# Side-chain swaps in a minibinder against a MoaB/Mog protein

The target is a bacterial MoaB/Mog domain-containing protein.

Target sequence: MTDAIVAAVVAGADLVVTTGGTGLGPRDVTPQATSMLIDYEVPGISELMRRSGAASTPMAVLSRGLAGVRGHALILNVPGSMKGATESLEAVLPVLGHAMQVLHGHTRHE

Starting minibinder: MKELVKLLIRLLRENPERFRIYLIHEDEKGDINIYILKSEDEITIEFIGEEAQKMRPELEKLVKEN

Predicted structure:
């Protein structure tokens, strides 16, 4: 997971979406890997994803998925189930375009 | 998978910028990497590795339909 995220950022990704590895199991290490790579967290995004999932199932609160920025790339951890992944991404989709534009314009201007 | 990719395609079509979206899907057999790229008005999908290639017919159809 970590190597794949790094490779995506190096290749010029503007958005990296990961699925899976966000639970409480011994192999659920995606949030830790993401935390080590990001420059800063965007906690409002992860909070919105969790709130949306909680409307469907209380189990959504157990997700440890993060949202953060590395360079000009936005990195999102969505759940491993397709239902959870789709619901999470759909919840934040309205703000992703603007967030990506800000990161591109800010990075390019600076 | 189809639903997730469809949402990412929608995000790209609703934005005029050239964006690169990398989807890293954790599967039992390892990570599946799919790159969704927009250049001007064209969206292309790159499939990295054998497991991702199996999804090509289905996912390329989504690009046509969306």
């Amino acid at each position: 997971m970590t190597d794949a995220i790094v490779a995506a950022v190096v290749a010029g990704a503007d958005l990296v979406v990961t699925t899976g590895g966000t639970g409480l199991g011994p192999r659920d290490v995606t949030p830790q890997a993401t935390s080590m790579l990001i420059d800063y967290e965007v906690p409002g995004i992860s909070e919105l994803m969790r709130r949306s999932g909680a409307a469907s199932t209380p189990m959504a609160v157990l997700s440890r998925g993060l949202a953060g920025v590395r360079g000009h790339a936005l990195i999102l951890n969505v759940p491993g189930s397709m239902k959870g992944a789709t619901e999470s991404l759909e919840a934040v989709l309205p703000v992703l375009g603007h967030a990506m534009q800000v990161l591109h314009g800010h990075t390019r201007h600076e | 998978m189809k639903e997730l990719v469809k949402l990412l395609i929608r995000l790209l079509r609703e934005n005029p910028e050239r964006f690169r979206i990398y989807l890293i899907h954790e599967d039992e057999k390892g990570d599946i990497n799919i790159y969704i790229l927009k250049s001007e008005d064209e969206i292309t999908i790159e499939f990295i590795g054998e497991e991702a290639q199996k999804m090509r017919p289905e996912l390329e159809k989504l690009v046509k339909e969306n």

Every structure and binding outcome here is a prediction from a modelled interface, not a measurement.

## Design 1

The binder's swaps are L to Y at position 7 and I to L at position 24. L7, in the first helix, touches target T86, L89 and E90; I24, in the first strand, touches target M1, A4, I5, V16 and T18. The design ranks about level with the start, which remains the current lead. Y7 also reaches target L93 and L24 keeps the same partners, suggesting that both sites accept another hydrophobic shape.

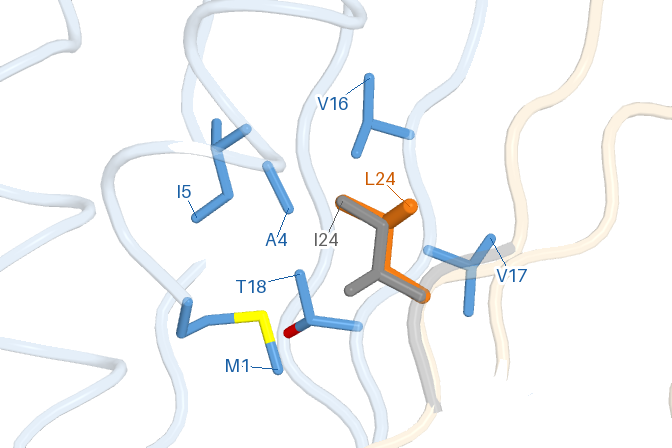
I to L at position 24 (old side chain gray, new orange) beside target M1, I5, V16 and T18 (blue). These views use one predicted model apiece and draw its polar contacts as dashes; the text follows the consensus of the predictions, so the two can differ.

## Design 2

Next come E to R at position 3 and P to T at position 16. Binder E3, in the first helix, grazes target T86, while loop residue P16 grazes target Q101. Predicted binding hardly changes, and neither swap is kept. R3 rests against target T86 and T16 finds no lasting partner, so both positions seem peripheral.

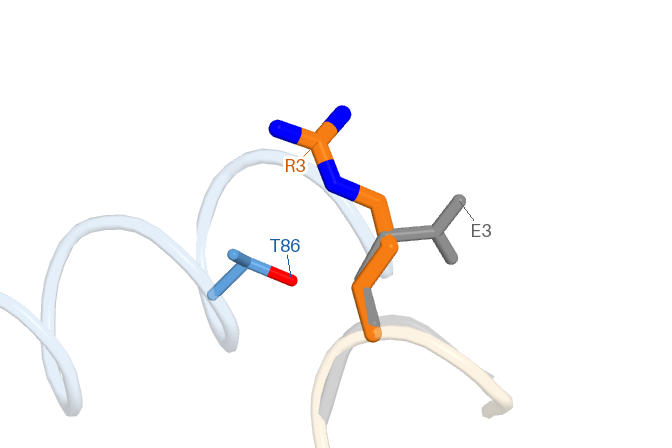
E to R at position 3, beside target T86.

## Design 3

This design has E to K at position 26 and Q to E at position 53. Binder E26, in the first strand, pairs its backbone with target T19, touches G20 and hydrogen-bonds to the G21 backbone. Binder Q53, in the second helix, has no regular target contact.

The pair is predicted to stabilize the complex, and this becomes the current lead. K26 gives up target G21 but gains contact with M1 and another backbone hydrogen bond to T19. E53 stays off the interface, making position 26 the more plausible cause, though neither swap is tested alone.

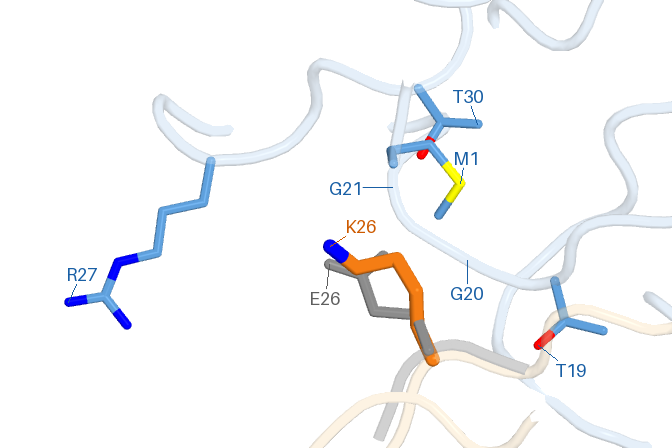
E to K at position 26, with target M1, T19, G20 and G21.

## Design 4

The first helix takes L to F at position 4 and R to Y at position 10. L4 sits against target A85 and L89, while R10 brushes target E90 and L93. The modelled interaction gets weaker, and the swaps are dropped. F4 extends to target V17, T19 and V78, but binder N15, E17 and F19 all lose target Q101. The added bulk may shift the binder, trading distant contacts for local packing.

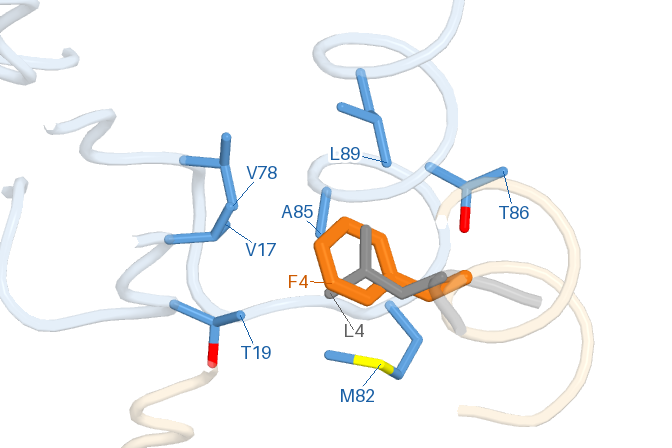
L to F at position 4, among target V17, T19, V78, A85 and L89.

## Design 5

R to Y at position 10 returns, with Y to D at position 22. R10 only skims the target; strand residue Y22 touches target A8 and V16 and pairs its backbone with L15 and V17. The ranking is much the same, so the current lead stands. Y10 leans on target L93, and D22 touches target A8 and A13. Its backbone pairing survives, which may explain why the ring is dispensable.

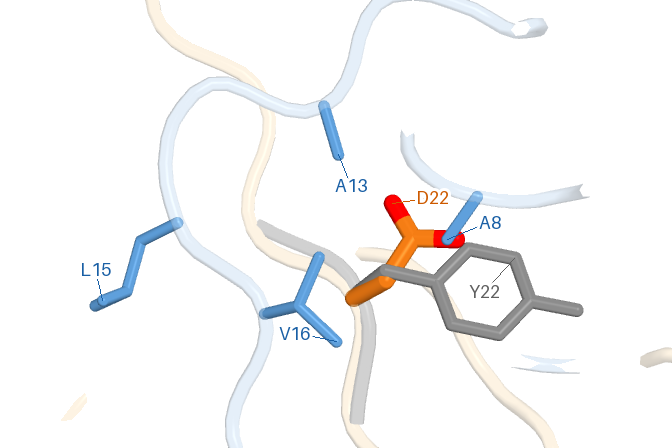
Y to D at position 22, near target A8, A13, L15 and V16.

## Design 6

The swaps are L to T at position 11 and F to S at position 19. Helix residue L11 meets target L93 and L96, and strand residue F19 meets target D14, M100 and Q101. This is expected to be a weaker binder and is set aside. Both replacements make only faint contact, probably because small polar side chains cover this largely hydrophobic patch poorly.

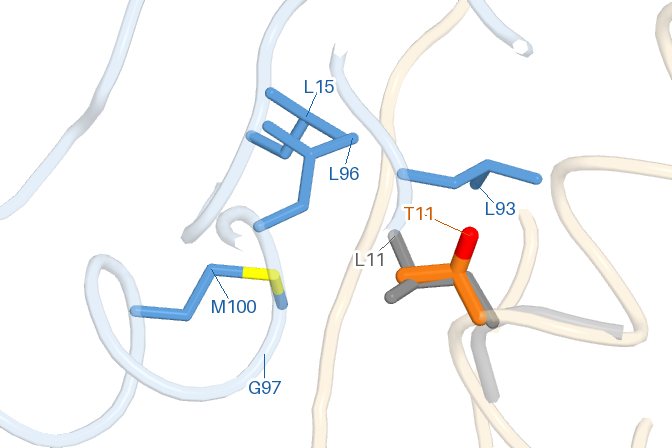
L to T at position 11, facing target L93, L96 and M100.

## Design 7

The first strand takes F to Q at position 19 and R to A at position 20. F19 touches target D14, M100 and Q101; R20 hydrogen-bonds through its backbone to target D14 and L15. Predicted stability is about unchanged, and the current lead stays. Q19 still reaches target D14 and M100. A20 retains the hydrogen bonds, which need no side chain, a likely reason that alanine is tolerated.

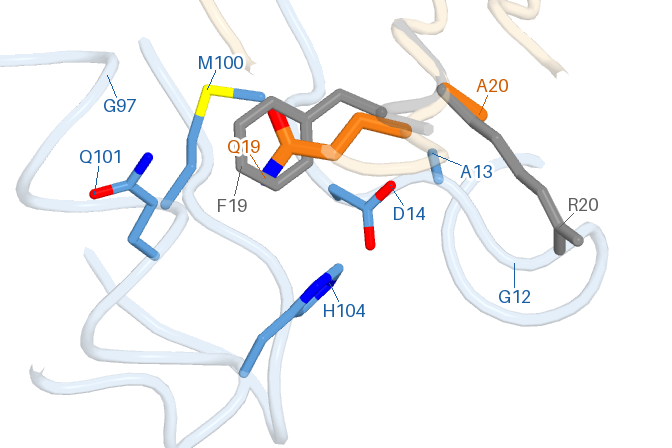
R to A at position 20 and F to Q at position 19, with target A13, D14, M100 and Q101.

## Design 8

The first helix gets L to A at position 8 and L to A at position 11. L8 touches target L89, and L11 touches target L93 and L96. The swaps are predicted to destabilize the complex and are discarded. The alanines scarcely reach those leucines, and binder N15, E17 and F19 lose target Q101. Shortening both side chains probably loosens the hydrophobic packing between the helices.

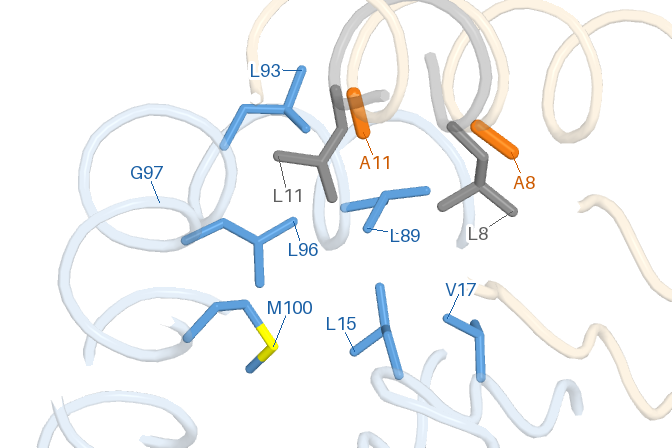
L to A at positions 8 and 11, opposite target L89, L93 and L96.

## Design 9

Here L to A at position 11 accompanies F to L at position 19. L11 lies against target L93 and L96, and F19 against target D14, M100 and Q101. The design ranks alongside the current lead without replacing it. A11 again makes little contact, but L19 holds target D14 and M100, and binder R20 gains a salt bridge to target D14 and a hydrogen bond to the G12 backbone. These gains may offset the missing leucine.

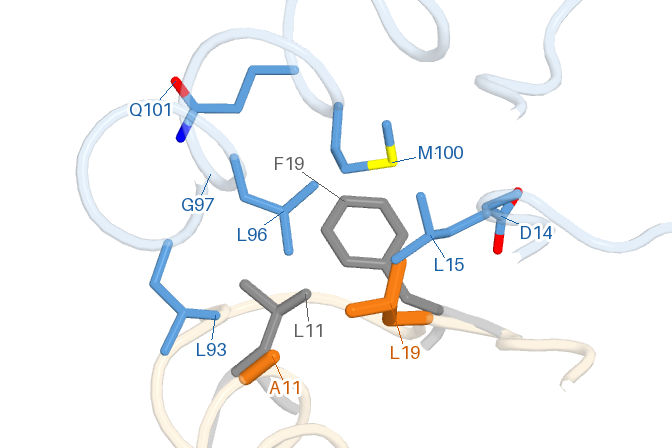
F to L at position 19 and L to A at position 11, with target D14, L93, L96 and M100.

## Design 10

The first strand gets H to Y at position 25 and K to H at position 26. H25 hydrogen-bonds to target T19, while K26 pairs with that residue's backbone and touches target M1 and G20. The modelled interaction holds roughly steady, and neither swap is retained. Y25 lies against target T19 and M82, whereas H26 keeps only a backbone hydrogen bond to target T19. The larger ring's packing may balance the losses.

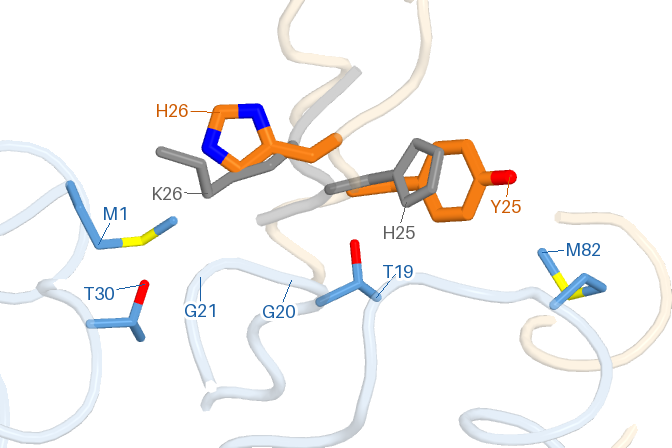
K to H at position 26 and H to Y at position 25, near target M1, T19, G20 and M82.

## Design 11

This design combines N to Q at position 15 with Y to K at position 22. Loop residue N15 hydrogen-bonds to target Q101, and Y22 covers target A8 and V16.

It is expected to be a stronger binder and becomes the current lead. Q15 keeps the hydrogen bond and also reaches target G97. K22 preserves the tyrosine's packing and backbone pairing, while binder R20 gains target A13. Glutamine's extra length may help, and lysine's hydrocarbon stem can plausibly stand in for the ring, but their contributions cannot be separated.

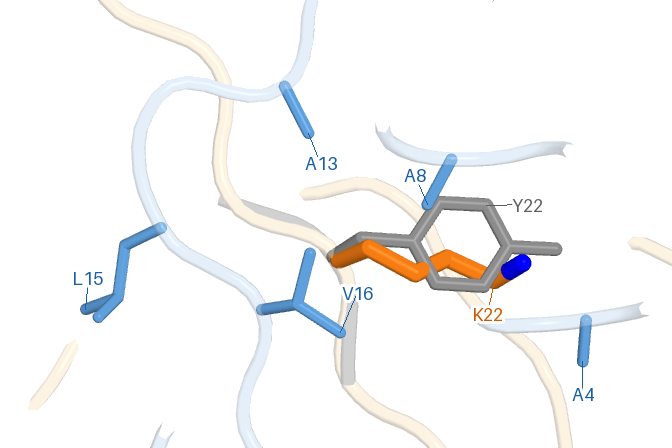
Y to K at position 22, beside target A8, A13, L15 and V16.

## Design 12

The swaps are E to K at position 3 and L to I at position 4. E3 brushes target T86, and L4 now touches target M82, A85 and L89. Expected affinity is similar, leaving the current lead in place. K3 makes only glancing contacts. I4 loses target M82 but keeps A85 and L89, apparently enough hydrophobic cover for this site.

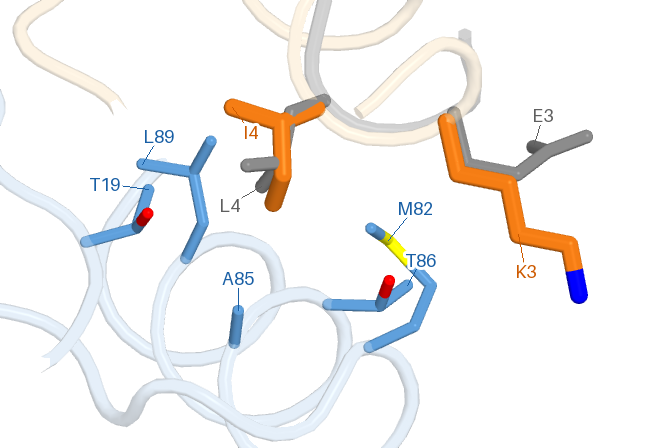
L to I at position 4 and E to K at position 3, with target M82, A85, T86 and L89.

## Design 13

Next are L to E at position 8 and F to Q at position 19. L8 rests on target L89, and F19 on target D14, M100, Q101 and H104. The modelled interaction gets far weaker, and both swaps are dropped.

E8 still touches target L89, while Q19 loses target Q101 and H104. Burying a carboxylate against a leucine costs hydration without supplying a polar partner. That is the likelier problem, since Q19 is tolerated in design 7, although the background there differs.

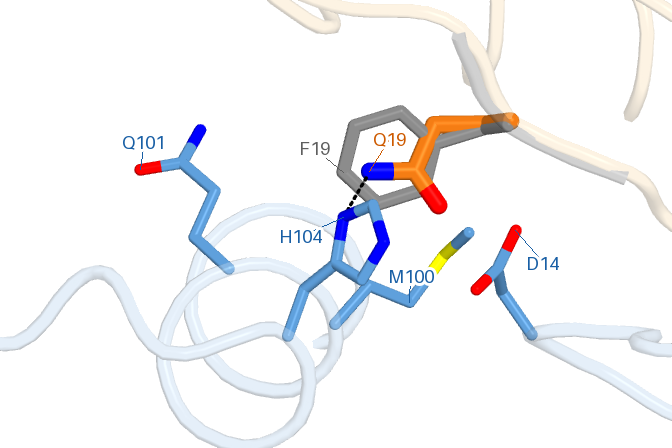
F to Q at position 19, among target D14, M100, Q101 and H104.

## Design 14

The first strand takes H to T at position 25 and K to N at position 26. Both old residues touch and hydrogen-bond to target T19, and K26 also meets target M1 and G20. The design ranks far worse and is not kept. T25 loses its hydrogen bond and hardly reaches target T19, while N26 holds that threonine only by backbone pairing. Binder F19, R20 and Y35 also lose contacts, so the shorter side chains may loosen an anchor for the wider interface.

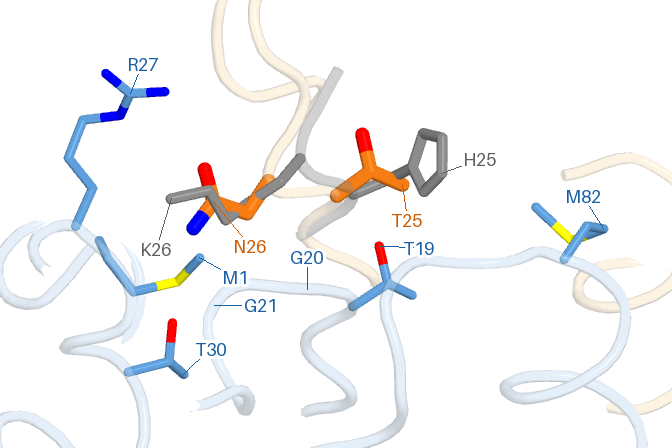
K to N at position 26 and H to T at position 25, near target M1, T19 and G20.

## Design 15

The swaps are E to G at position 17 and F to R at position 19. Loop residue E17 now hydrogen-bonds to target H104, and F19 touches target D14, M100, Q101 and H104.

The pair is predicted to stabilize the complex, giving a new current lead. G17 has no lasting contact, while R19 takes over the hydrogen bond to target H104 and lies against D14. Arginine may suit this acidic neighbor, though no salt bridge is seen, and glycine may relax the loop. Binder Q15 and R20 lose hydrogen bonds to target Q101 and L15, respectively, so the contacts explain the gain only partly.

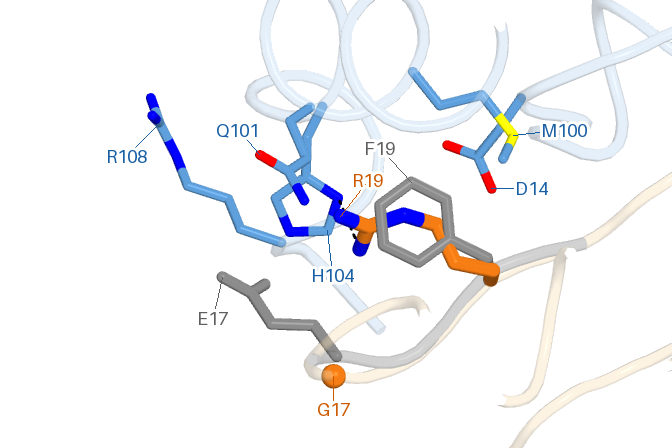
F to R at position 19 and E to G at position 17, with target D14, M100, Q101 and H104.

## Design 16

The first helix gets L to Y at position 4 and L to F at position 8. Both leucines touch target L89, and L4 also meets target M82 and A85. Predicted binding is about equal, so the current lead stays. Y4 reaches target T19 and V78 and hydrogen-bonds to the P79 backbone; F8 adds target L15 and V17. Losses elsewhere may cancel these gains: binder L11 leaves target L96, and binder R20 and K26 shed hydrogen bonds.

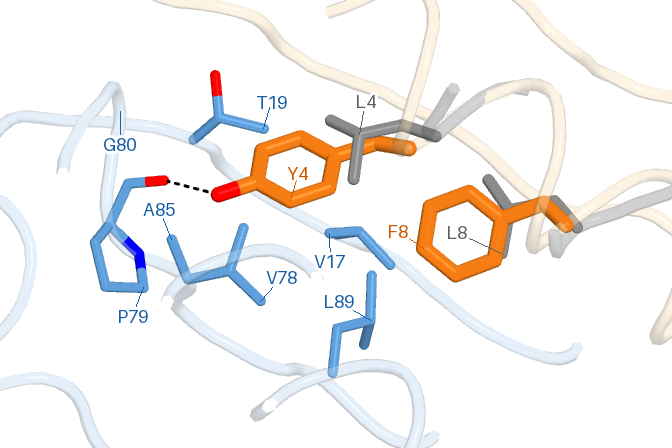
L to Y at position 4 and L to F at position 8, among target V17, T19, V78, P79 and L89.

## What the predictions favor

Design 15 is the best overall and ranks far better than the start. It carries the swaps of designs 3, 11 and 15, giving Q15, G17, R19, K22, K26 and E53.

Final minibinder: MKELVKLLIRLLREQPGRRRIKLIHKDEKGDINIYILKSEDEITIEFIGEEAEKMRPELEKLVKEN

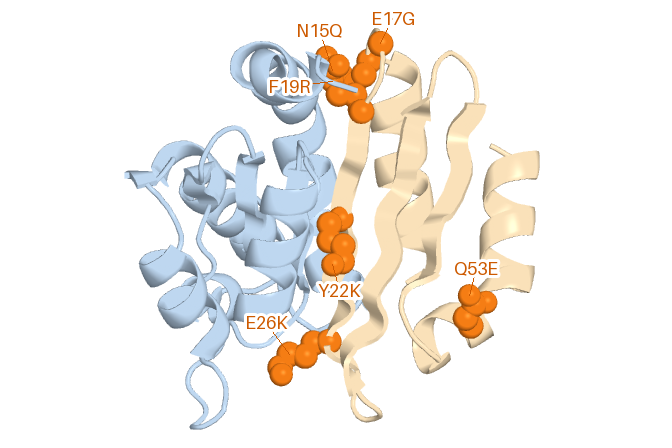
The final complex, with the target pale blue, the binder pale orange and side chains that differ from the start as orange spheres.

The predictions favor a binder strand, positions 20 to 26, that pairs its backbone with target D14 to T19. Side chains at 20 and 22 can vary, while 24 accepts isoleucine or leucine. Near target T19, the favored combination is a ring at 25 with lysine at 26; threonine and asparagine together are best avoided there.

They also favor a hydrophobic helix face, binder positions 4, 7, 8 and 11, against target A85, L89, L93 and L96. Aromatic replacements add contacts without a predicted gain in the pairs tried. Position 8 appears best kept uncharged, and shrinking 11 alongside a small residue at 8 or 19 weakens modelled binding.

Around target D14 and G97 to H104, the best-ranked binder has glutamine at 15, glycine at 17 and arginine at 19, each supported only as part of a paired swap.